# A nanobody against a DUF2218 protein from Actinomycetes

The starting design was a 117-residue nanobody modelled with all three CDR loops against a largely helical face of its target, a DUF2218 domain-containing protein from Actinomycetes. All structures and binding effects here are model predictions, not experimental findings.

Target sequence: MLRTQARVPTPSANRYAKQLCSHFSHRVKAEWSPPTGFIEFPRGGTCHLRADTDGLLLIAEATVPELLDRIRVTVGGHLERFARRDGLEVTWE

Starting nanobody: QVQLVESGGGLVQAGDSLRLSCAASGRTFSVYEMGWFRQAPGKERERVASIDLLYDSTDYADSVKGRFTISRDNAKRTLYLQMNTLKPEDTAVYYCAAEGLRGRWYWGQGTQVTVSS

Structure prediction before any mutation:
């Protein structure tokens, strides 16, 4: 299982985590039960979310590198789109 | 960098069908969503259809729902727009577009679609 994570500093971690899970729940299984949540993607990929007062932690996991790359770009891209006014950027380790 | 090249535009009559293609090249892993936009003379560019690149979720403008279908072939890095039951109001330059990280957008040069009555 391959993994990467991103720590996203923001005072609005809970709001963005809820928005991310809500967005994806229209197509895949996704739940936000603060302070944690998850998104289950096809082919066994996942993204776990944890919100705290300092920010949002995103943990992406997948069985193959191209799936992991697609997940991090998709989750990161949507979060950046939601938070465009805040100038939020998602950097994966 | 991502380069997008559209093809398949032309002059057709109302009721006809037309299929647009968009060949994508470069760092295509850096984008997460692709779509088709159009711009008619004197109007602002508008989204026609979009597709998520992870699980192929699609979205359409109300004006084209039921008539247009977006799809892609991942192996060929090609995006398609099948346009059925074309109307004169569909006349526009159609652009292939992709959105990546950091709010970066990539655009093709456009292909003209003209629908005569």
């Amino acid at each position: 299982m391959l993994r990467t994570q991103a720590r996203v500093p923001t005072p609005s971690a809970n709001r963005y985590a809820k928005q991310l899970c809500s967005h994806f729940s229209h197509r895949v299984k996704a739940e936000w039960s603060p302070p944690t949540g998850f998104i289950e993607f096809p082919r066994g990929g996942t993204c776990h979310l944890r919100a705290d007062t300092d920010g949002l932690l995103l943990i992406a996991e997948a069985t193959v590198p191209e799936l992991l790359d697609r997940i991090r770009v998709t989750v990161g891209g949507h979060l950046e789109r939601f938070a465009r006014r805040d100038g939020l950027e998602v950097t994966w380790e | 960098q991502v380069q997008l090249v559209e093809s398949g535009g032309g002059l057709v009559q109302a009721g006809d069908s037309l299929r647009l293609s968009c060949a994508a090249s470069g760092r295509t892993f850096s984008v997460y969503e692709m779509g088709w936009f159009r711009q008619a003379p004197g109007k602002e560019r508008e989204r026609v259809a979009s597709i998520d690149l992870l699980y192929d979720s699609t979205d359409y403008a109300d004006s084209v729902k039921g008539r247009f279908t977006i799809s892609r072939d991942n192996a060929k890095r090609t995006l398609y727009l099948q346009m059925n039951t074309l109307k004169p109001e569909d006349t526009a330059v159609y652009y292939c577009a992709a959105e990546g990280l950091r709010g970066r957008w990539y655009w093709g040069q456009g292909t003209q679609v003209t629908v005569s009555s």

Numbering runs sequentially along each chain and follows no antibody scheme. In CDR1, Y32 lay along a target helix, touching V73, T74, G77, H78 and R81, while binder E33 formed a salt bridge with target R81. In CDR2, L54 packed against target F41, R70, I71 and T74, and Y55 against target F24, R27, F41 and P42. CDR3 brought complementary charges: E99 paired with target R81 and R84, and R102 with target E80 and E89.

Each trial made one or more substitutions in the nanobody and was compared with the best design so far.

## CDR1 and the central helix

Trial 1, F29L, was predicted to impair binding severely. Binder F29 had only grazed target R70 and V73, yet the variant could not be placed reliably on the target. Such light contacts did not explain so large a loss.

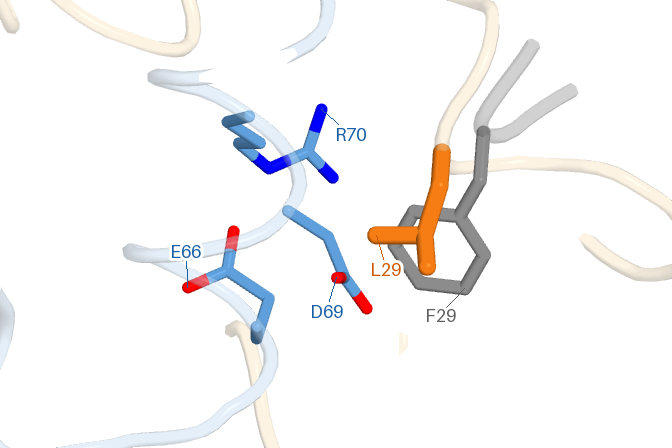
F29L near target E66, D69 and R70, with the old side chain in gray, the new one in orange and target residues in blue. The close-ups each come from a single predicted structure, whose polar contacts are dashed; the text follows the consensus of the predictions, so the two can differ.

Trial 2 combined F29W, Y32E and D52T, and was predicted to leave binding about the same. The pose shifted, and binder W29 packed against target D69 and V73. E32 traded the tyrosine's broad packing for a hydrogen bond to target H78, while T52 just brushed target R27. Gains and losses may have cancelled, and the starting design was kept.

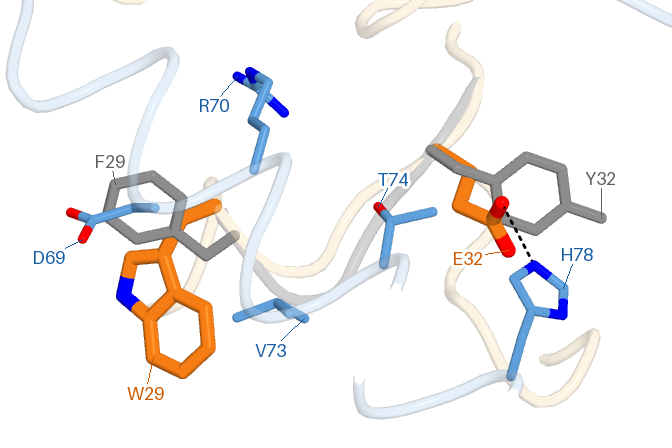
Y32E and F29W with target D69, R70, V73, T74 and H78, the old binder laid onto the new pose.

With Y32F, D52H and Y55V in trial 3, the modelled interface improved. Binder F32 kept the tyrosine's packing without its hydrogen bond to target R81. Where D52 had hardly reached the target, H52 packed on target T74 and hydrogen-bonded to H78. V55 sat against target F24, R27, V28 and F41, a mostly hydrophobic patch. No single substitution could be credited, and all three were carried forward.

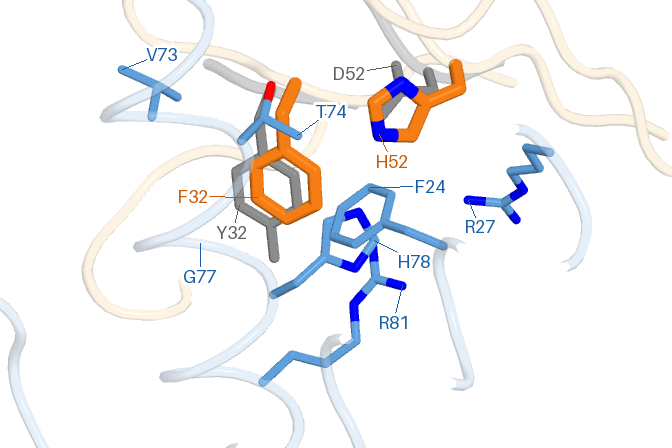
Y32F and D52H with target F24, R27, V73, T74, G77, H78 and R81.

Trial 4, F32Y, was neither favored nor disfavored by the calculation. The tyrosine covered target V73, T74, G77 and H78 but no longer packed on R81, and salt bridges elsewhere were both lost and gained. Either ring seemed acceptable here, perhaps because the glycine leaves room for a flat side chain on the helix. F32 stayed.

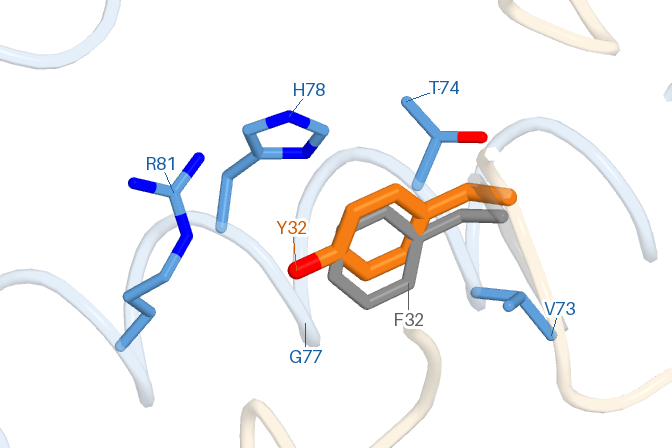
F32Y beside target V73, T74, G77, H78 and R81.

## The hydrophobic contacts of CDR2 and CDR3

Trial 5 introduced F29W, L54F and V55A, which together were predicted to diminish binding sharply. No dependable pose emerged. Binder F29 had been resting on target E66, while L54 and V55 covered the patch around target F41. Enlarging one of that pair and shrinking the other may have spoiled the fit, but the three effects could not be separated.

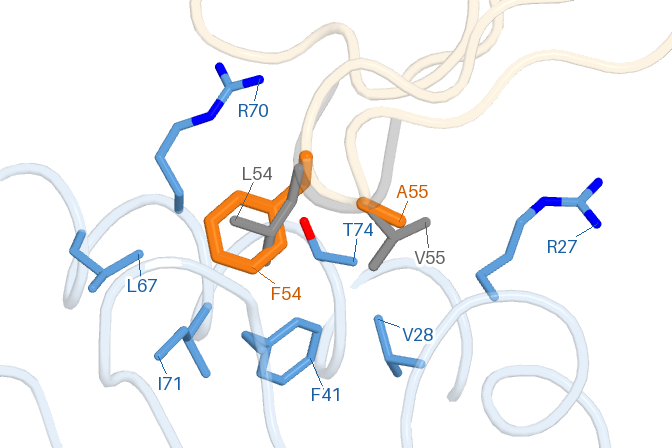
L54F and V55A with target R27, V28, F41, L67, R70, I71 and T74.

L101S, in trial 6, was disfavored by the calculation. The leucine had packed against target V73 and G76, whereas serine only skimmed G77 and E80. Binder F32 also lost contact with target V73. The small polar side chain probably left this nonpolar stretch of helix poorly covered.

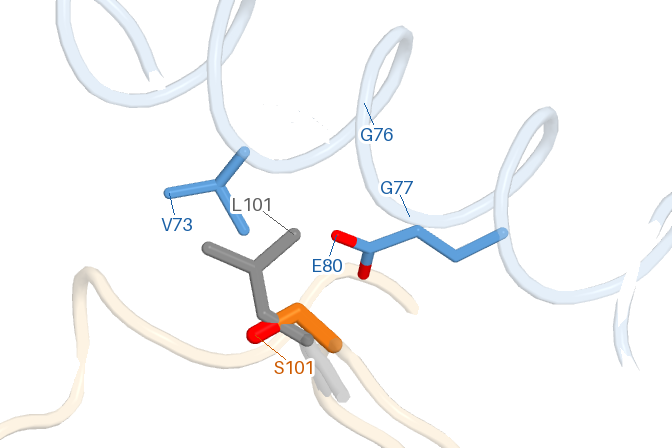
L101S near target V73, G76, G77 and E80.

In trial 7, L54K made the modelled interface deteriorate badly, leaving no trustworthy pose. Leucine had fitted among target F41, R70, I71 and T74. Lysine would put a positive charge against hydrophobic groups and beside an arginine, a likely reason for the loss.

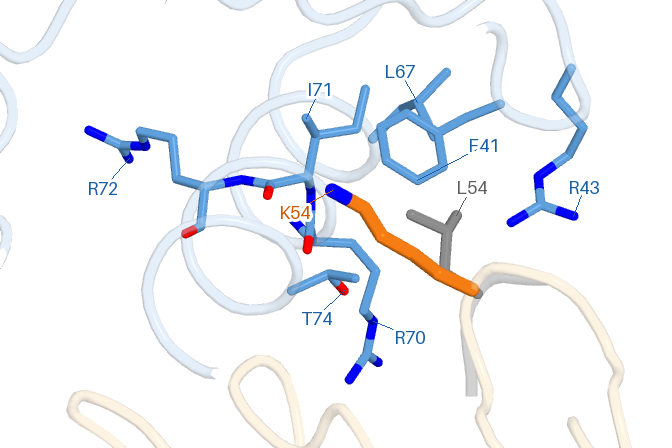
L54K laid onto the earlier design's pose, with target F41, R43, L67, R70, I71 and T74.

Trial 8, with T28E, S30I and L54V, was far inferior by the score. Again the complex could not be modelled with confidence. Binder T28 had made a backbone hydrogen bond to target R70, and S30 had lightly touched target V73. Valine may have been too short to fill the space held by L54, though the other substitutions could also have been responsible.

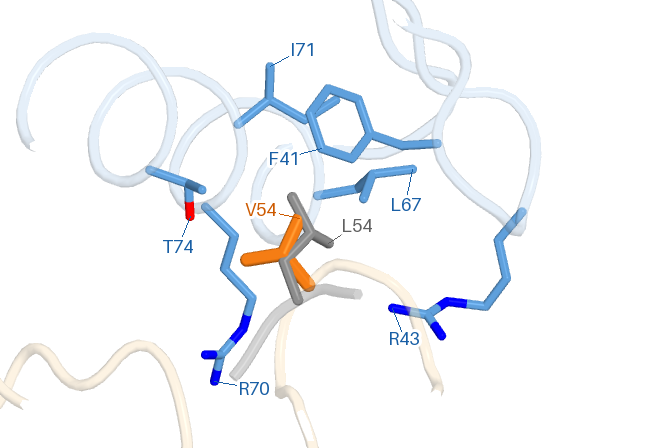
L54V with target F41, R43, L67, R70, I71 and T74.

Trial 9 restored the original tyrosine with V55Y and was predicted to impair binding. The ring touched the same target residues as valine (F24, R27, V28 and F41), but the pose shifted and binder F32 lost its packing on target G77, H78 and R81. The extra bulk apparently came at the expense of CDR1, suggesting that valine had contributed to the gain in trial 3.

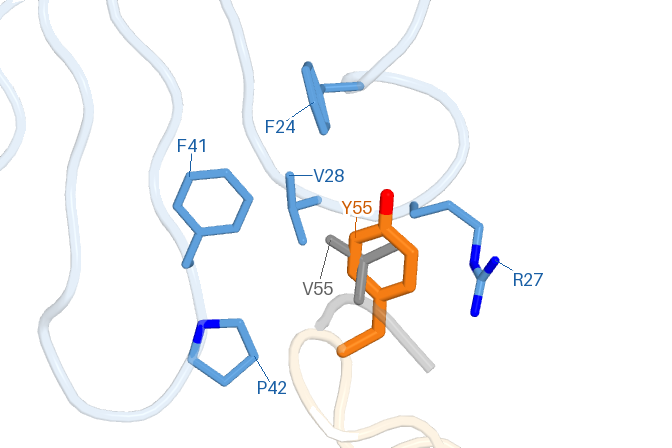
V55Y against target F24, R27, V28, F41 and P42.

## CDR3 beside the helix and acidic patch

The calculation disfavored L101I in trial 10. Isoleucine packed on target T74 and G77 instead of V73 and G76, and its backbone hydrogen-bonded to target R81. Meanwhile, binder F32 lost target V73, T74 and G77. Hydrophobicity alone was evidently insufficient, and isoleucine's branch near the backbone may have changed how the loops shared the helix.

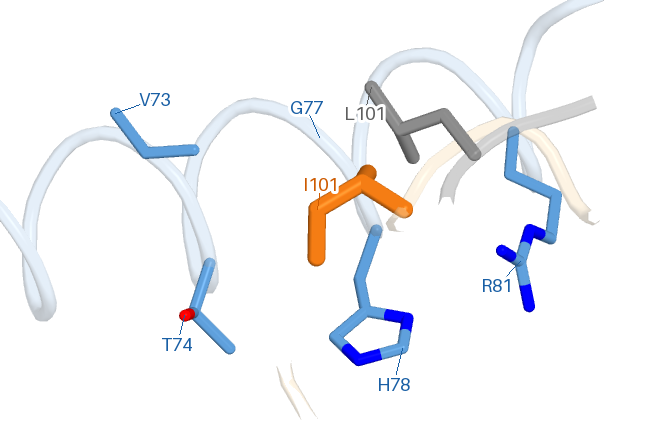
L101I with target V73, T74, G77, H78 and R81, the old binder laid onto the new pose.

Trial 11, R102N, was predicted to diminish binding. Arginine had formed salt bridges with target E80 and E89, plus hydrogen bonds involving E80 and the backbone of V90. Asparagine held no lasting contact, and binder F32 again lost part of its packing. A short, neutral side chain seemed poorly suited to this acidic patch.

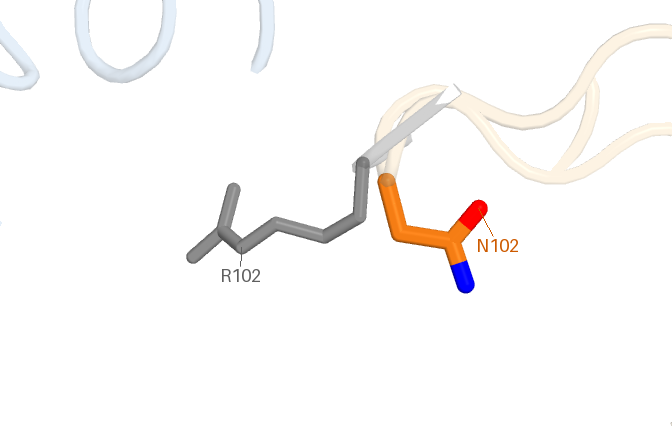
R102N with the old binder laid onto the new pose and no target residue close enough to be drawn.

## CDR1 and CDR2 around target R70 and F41

Trial 12 made F29L on the design from trial 3, and it was predicted to boost binding. Leucine packed against target E66 just as phenylalanine had, so the contacts offered no explanation. The same substitution had been strongly disfavored in trial 1, showing that its computed effect depended on the rest of the nanobody. L29 joined the best design so far.

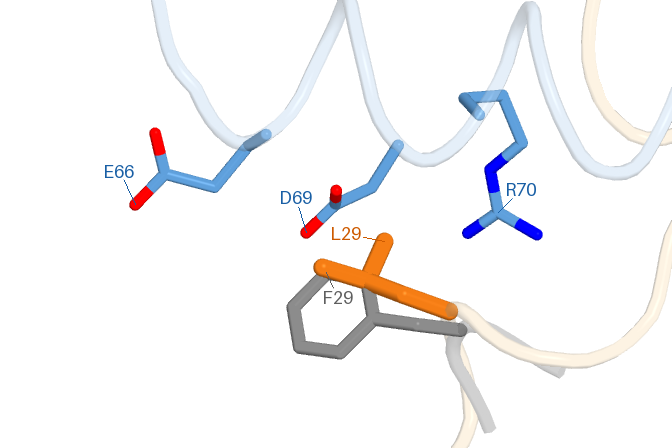
F29L near target E66, D69 and R70.

With V55S in trial 13, the modelled interface deteriorated markedly. Serine kept contact with target R27 but lost F24, V28 and F41. The pose shifted, and binder F32 came away from target V73 and T74. Taken with the tyrosine result, this suggested that the site needed a side chain both compact and hydrophobic.

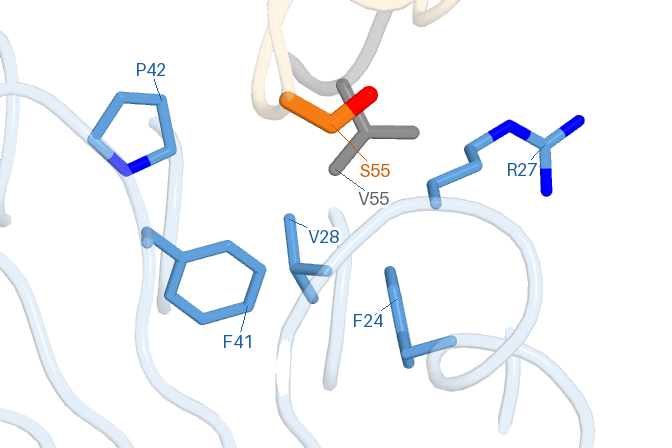
V55S with target F24, R27, V28, F41 and P42.

Trial 14, L53A, was strongly disfavored by the calculation and gave no credible pose. Binder L53 had packed only against target R70. That seemed too little to account for the loss, although the leucine may also have supported the shape of CDR2.

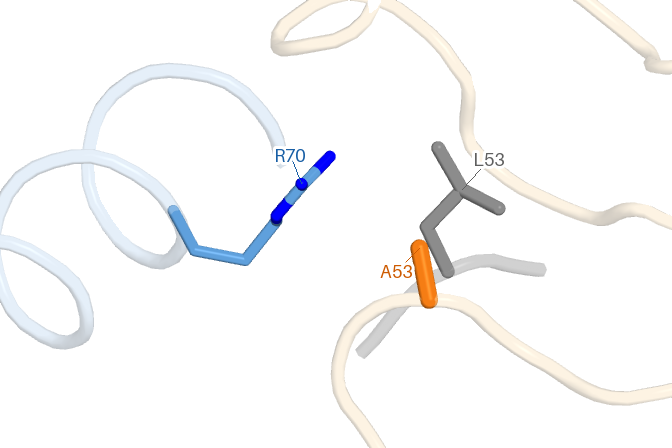
L53A beside target R70.

## Polar contacts from target H78 to E89

G103N, in trial 15, was predicted to improve binding. Glycine had scarcely touched target E80, whereas asparagine hydrogen-bonded to its backbone and packed against target R84. This added polar contact apparently outweighed the loss of binder L29 from target E66 and of binder L101 from target G76. N103 was carried forward.

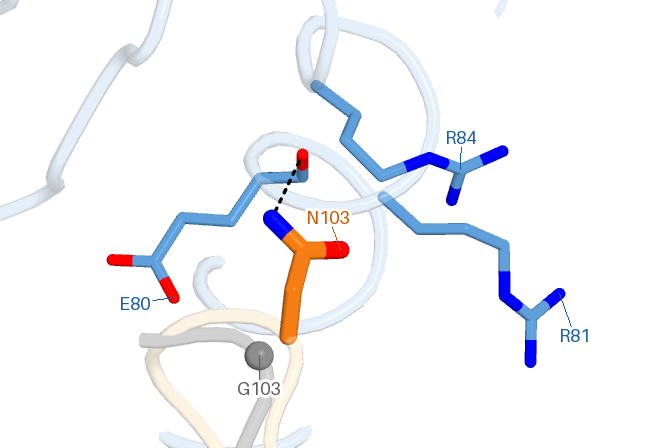
G103N with target E80, R81 and R84.

Trial 16 combined H52Q, V55W and E99Y and was inferior by the score. Binder H52 had by then been hydrogen-bonding to target H23 and H78, but glutamine barely reached H78. W55 gained target R27 and P42 while losing V28, and Y99 replaced a salt bridge to target R81 with packing. Any of these could have contributed.

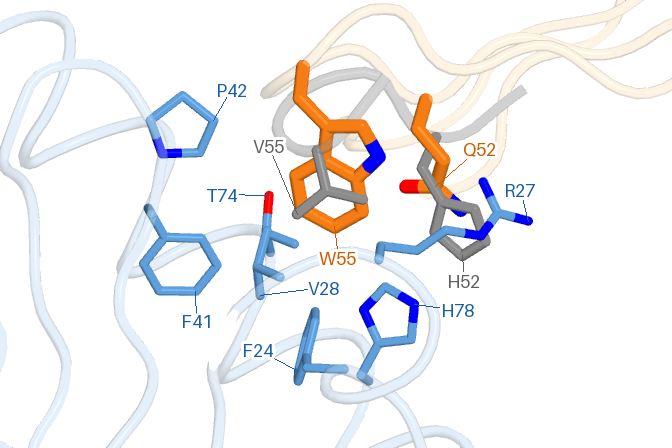
V55W and H52Q with target F24, R27, V28, F41, P42, T74 and H78.

Together, F32Y, H52N and N103G in trial 17 were predicted to impair binding heavily. The pose became too uncertain to read contacts from. Tyrosine had been tolerated in trial 4, so suspicion fell more on replacing binder H52 and N103, both hydrogen-bond partners of the target, though neither was isolated here.

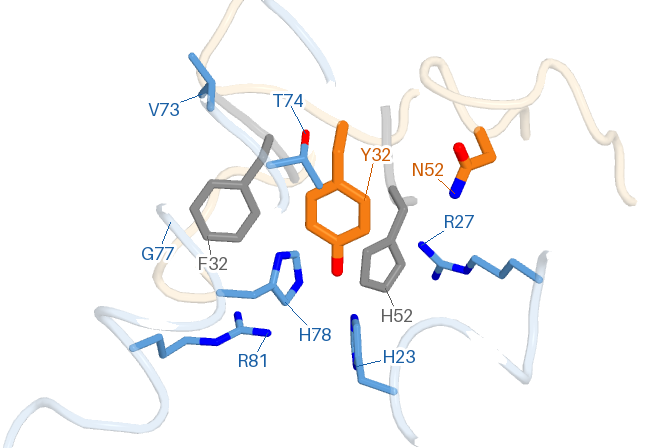
F32Y and H52N with target H23, R27, V73, T74, G77, H78 and R81.

Trial 18, R102K, left predicted binding essentially unchanged. Lysine retained the backbone hydrogen bond to target E80 but neither salt bridge, so those pairings seemed dispensable. Given the asparagine result, length, general positive charge or the preserved backbone contact may have mattered more. R102 was kept.

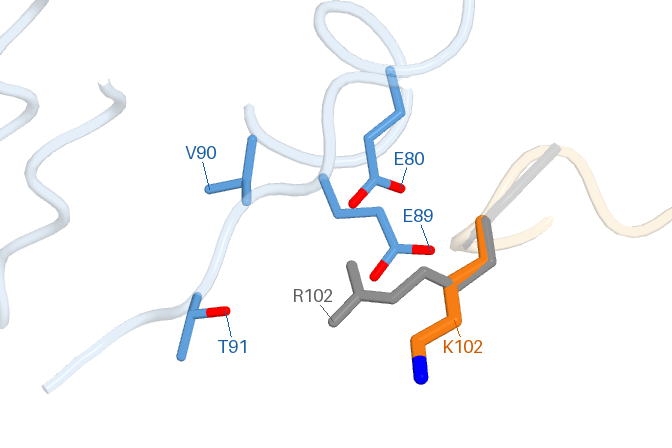
R102K near target E80, E89, V90 and T91.

## What this target wants from a binder

The best design overall came from trial 15 and carried F29L, Y32F, D52H, Y55V and G103N. It was far superior to the start by the score, with a confidently modelled interface.

Final nanobody: QVQLVESGGGLVQAGDSLRLSCAASGRTLSVFEMGWFRQAPGKERERVASIHLLVDSTDYADSVKGRFTISRDNAKRTLYLQMNTLKPEDTAVYYCAAEGLRNRWYWGQGTQVTVSS

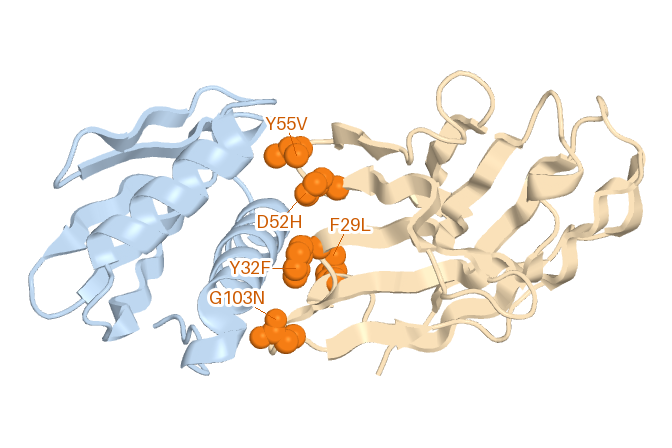
The whole final complex, with the target in pale blue, the binder in pale orange and side chains that differ from the start as orange spheres.

The predictions favored a closely fitted hydrophobic center: leucines at binder positions 53 and 54 by target R70 and F41, valine at 55 against target F24, V28 and F41, and leucine at 101 on target V73. Either phenylalanine or tyrosine suited binder position 32, along the helix from target V73 to H78. Leucine at 29 helped only in the altered background.

Around that center, they favored asparagine at binder position 103 for the backbone of target E80, and arginine or lysine at 102. The best design also paired binder H52 with target H23 and H78, and binder E33 and E99 with target R81, though none of these was tested alone.

The calculation argued against alanine at binder position 53, lysine at 54, serine or tyrosine at 55, serine or isoleucine at 101, and asparagine at 102. Several disfavored substitutions also pulled binder F32 partly off its helix, so new local contacts were best judged alongside what happened to the other loops.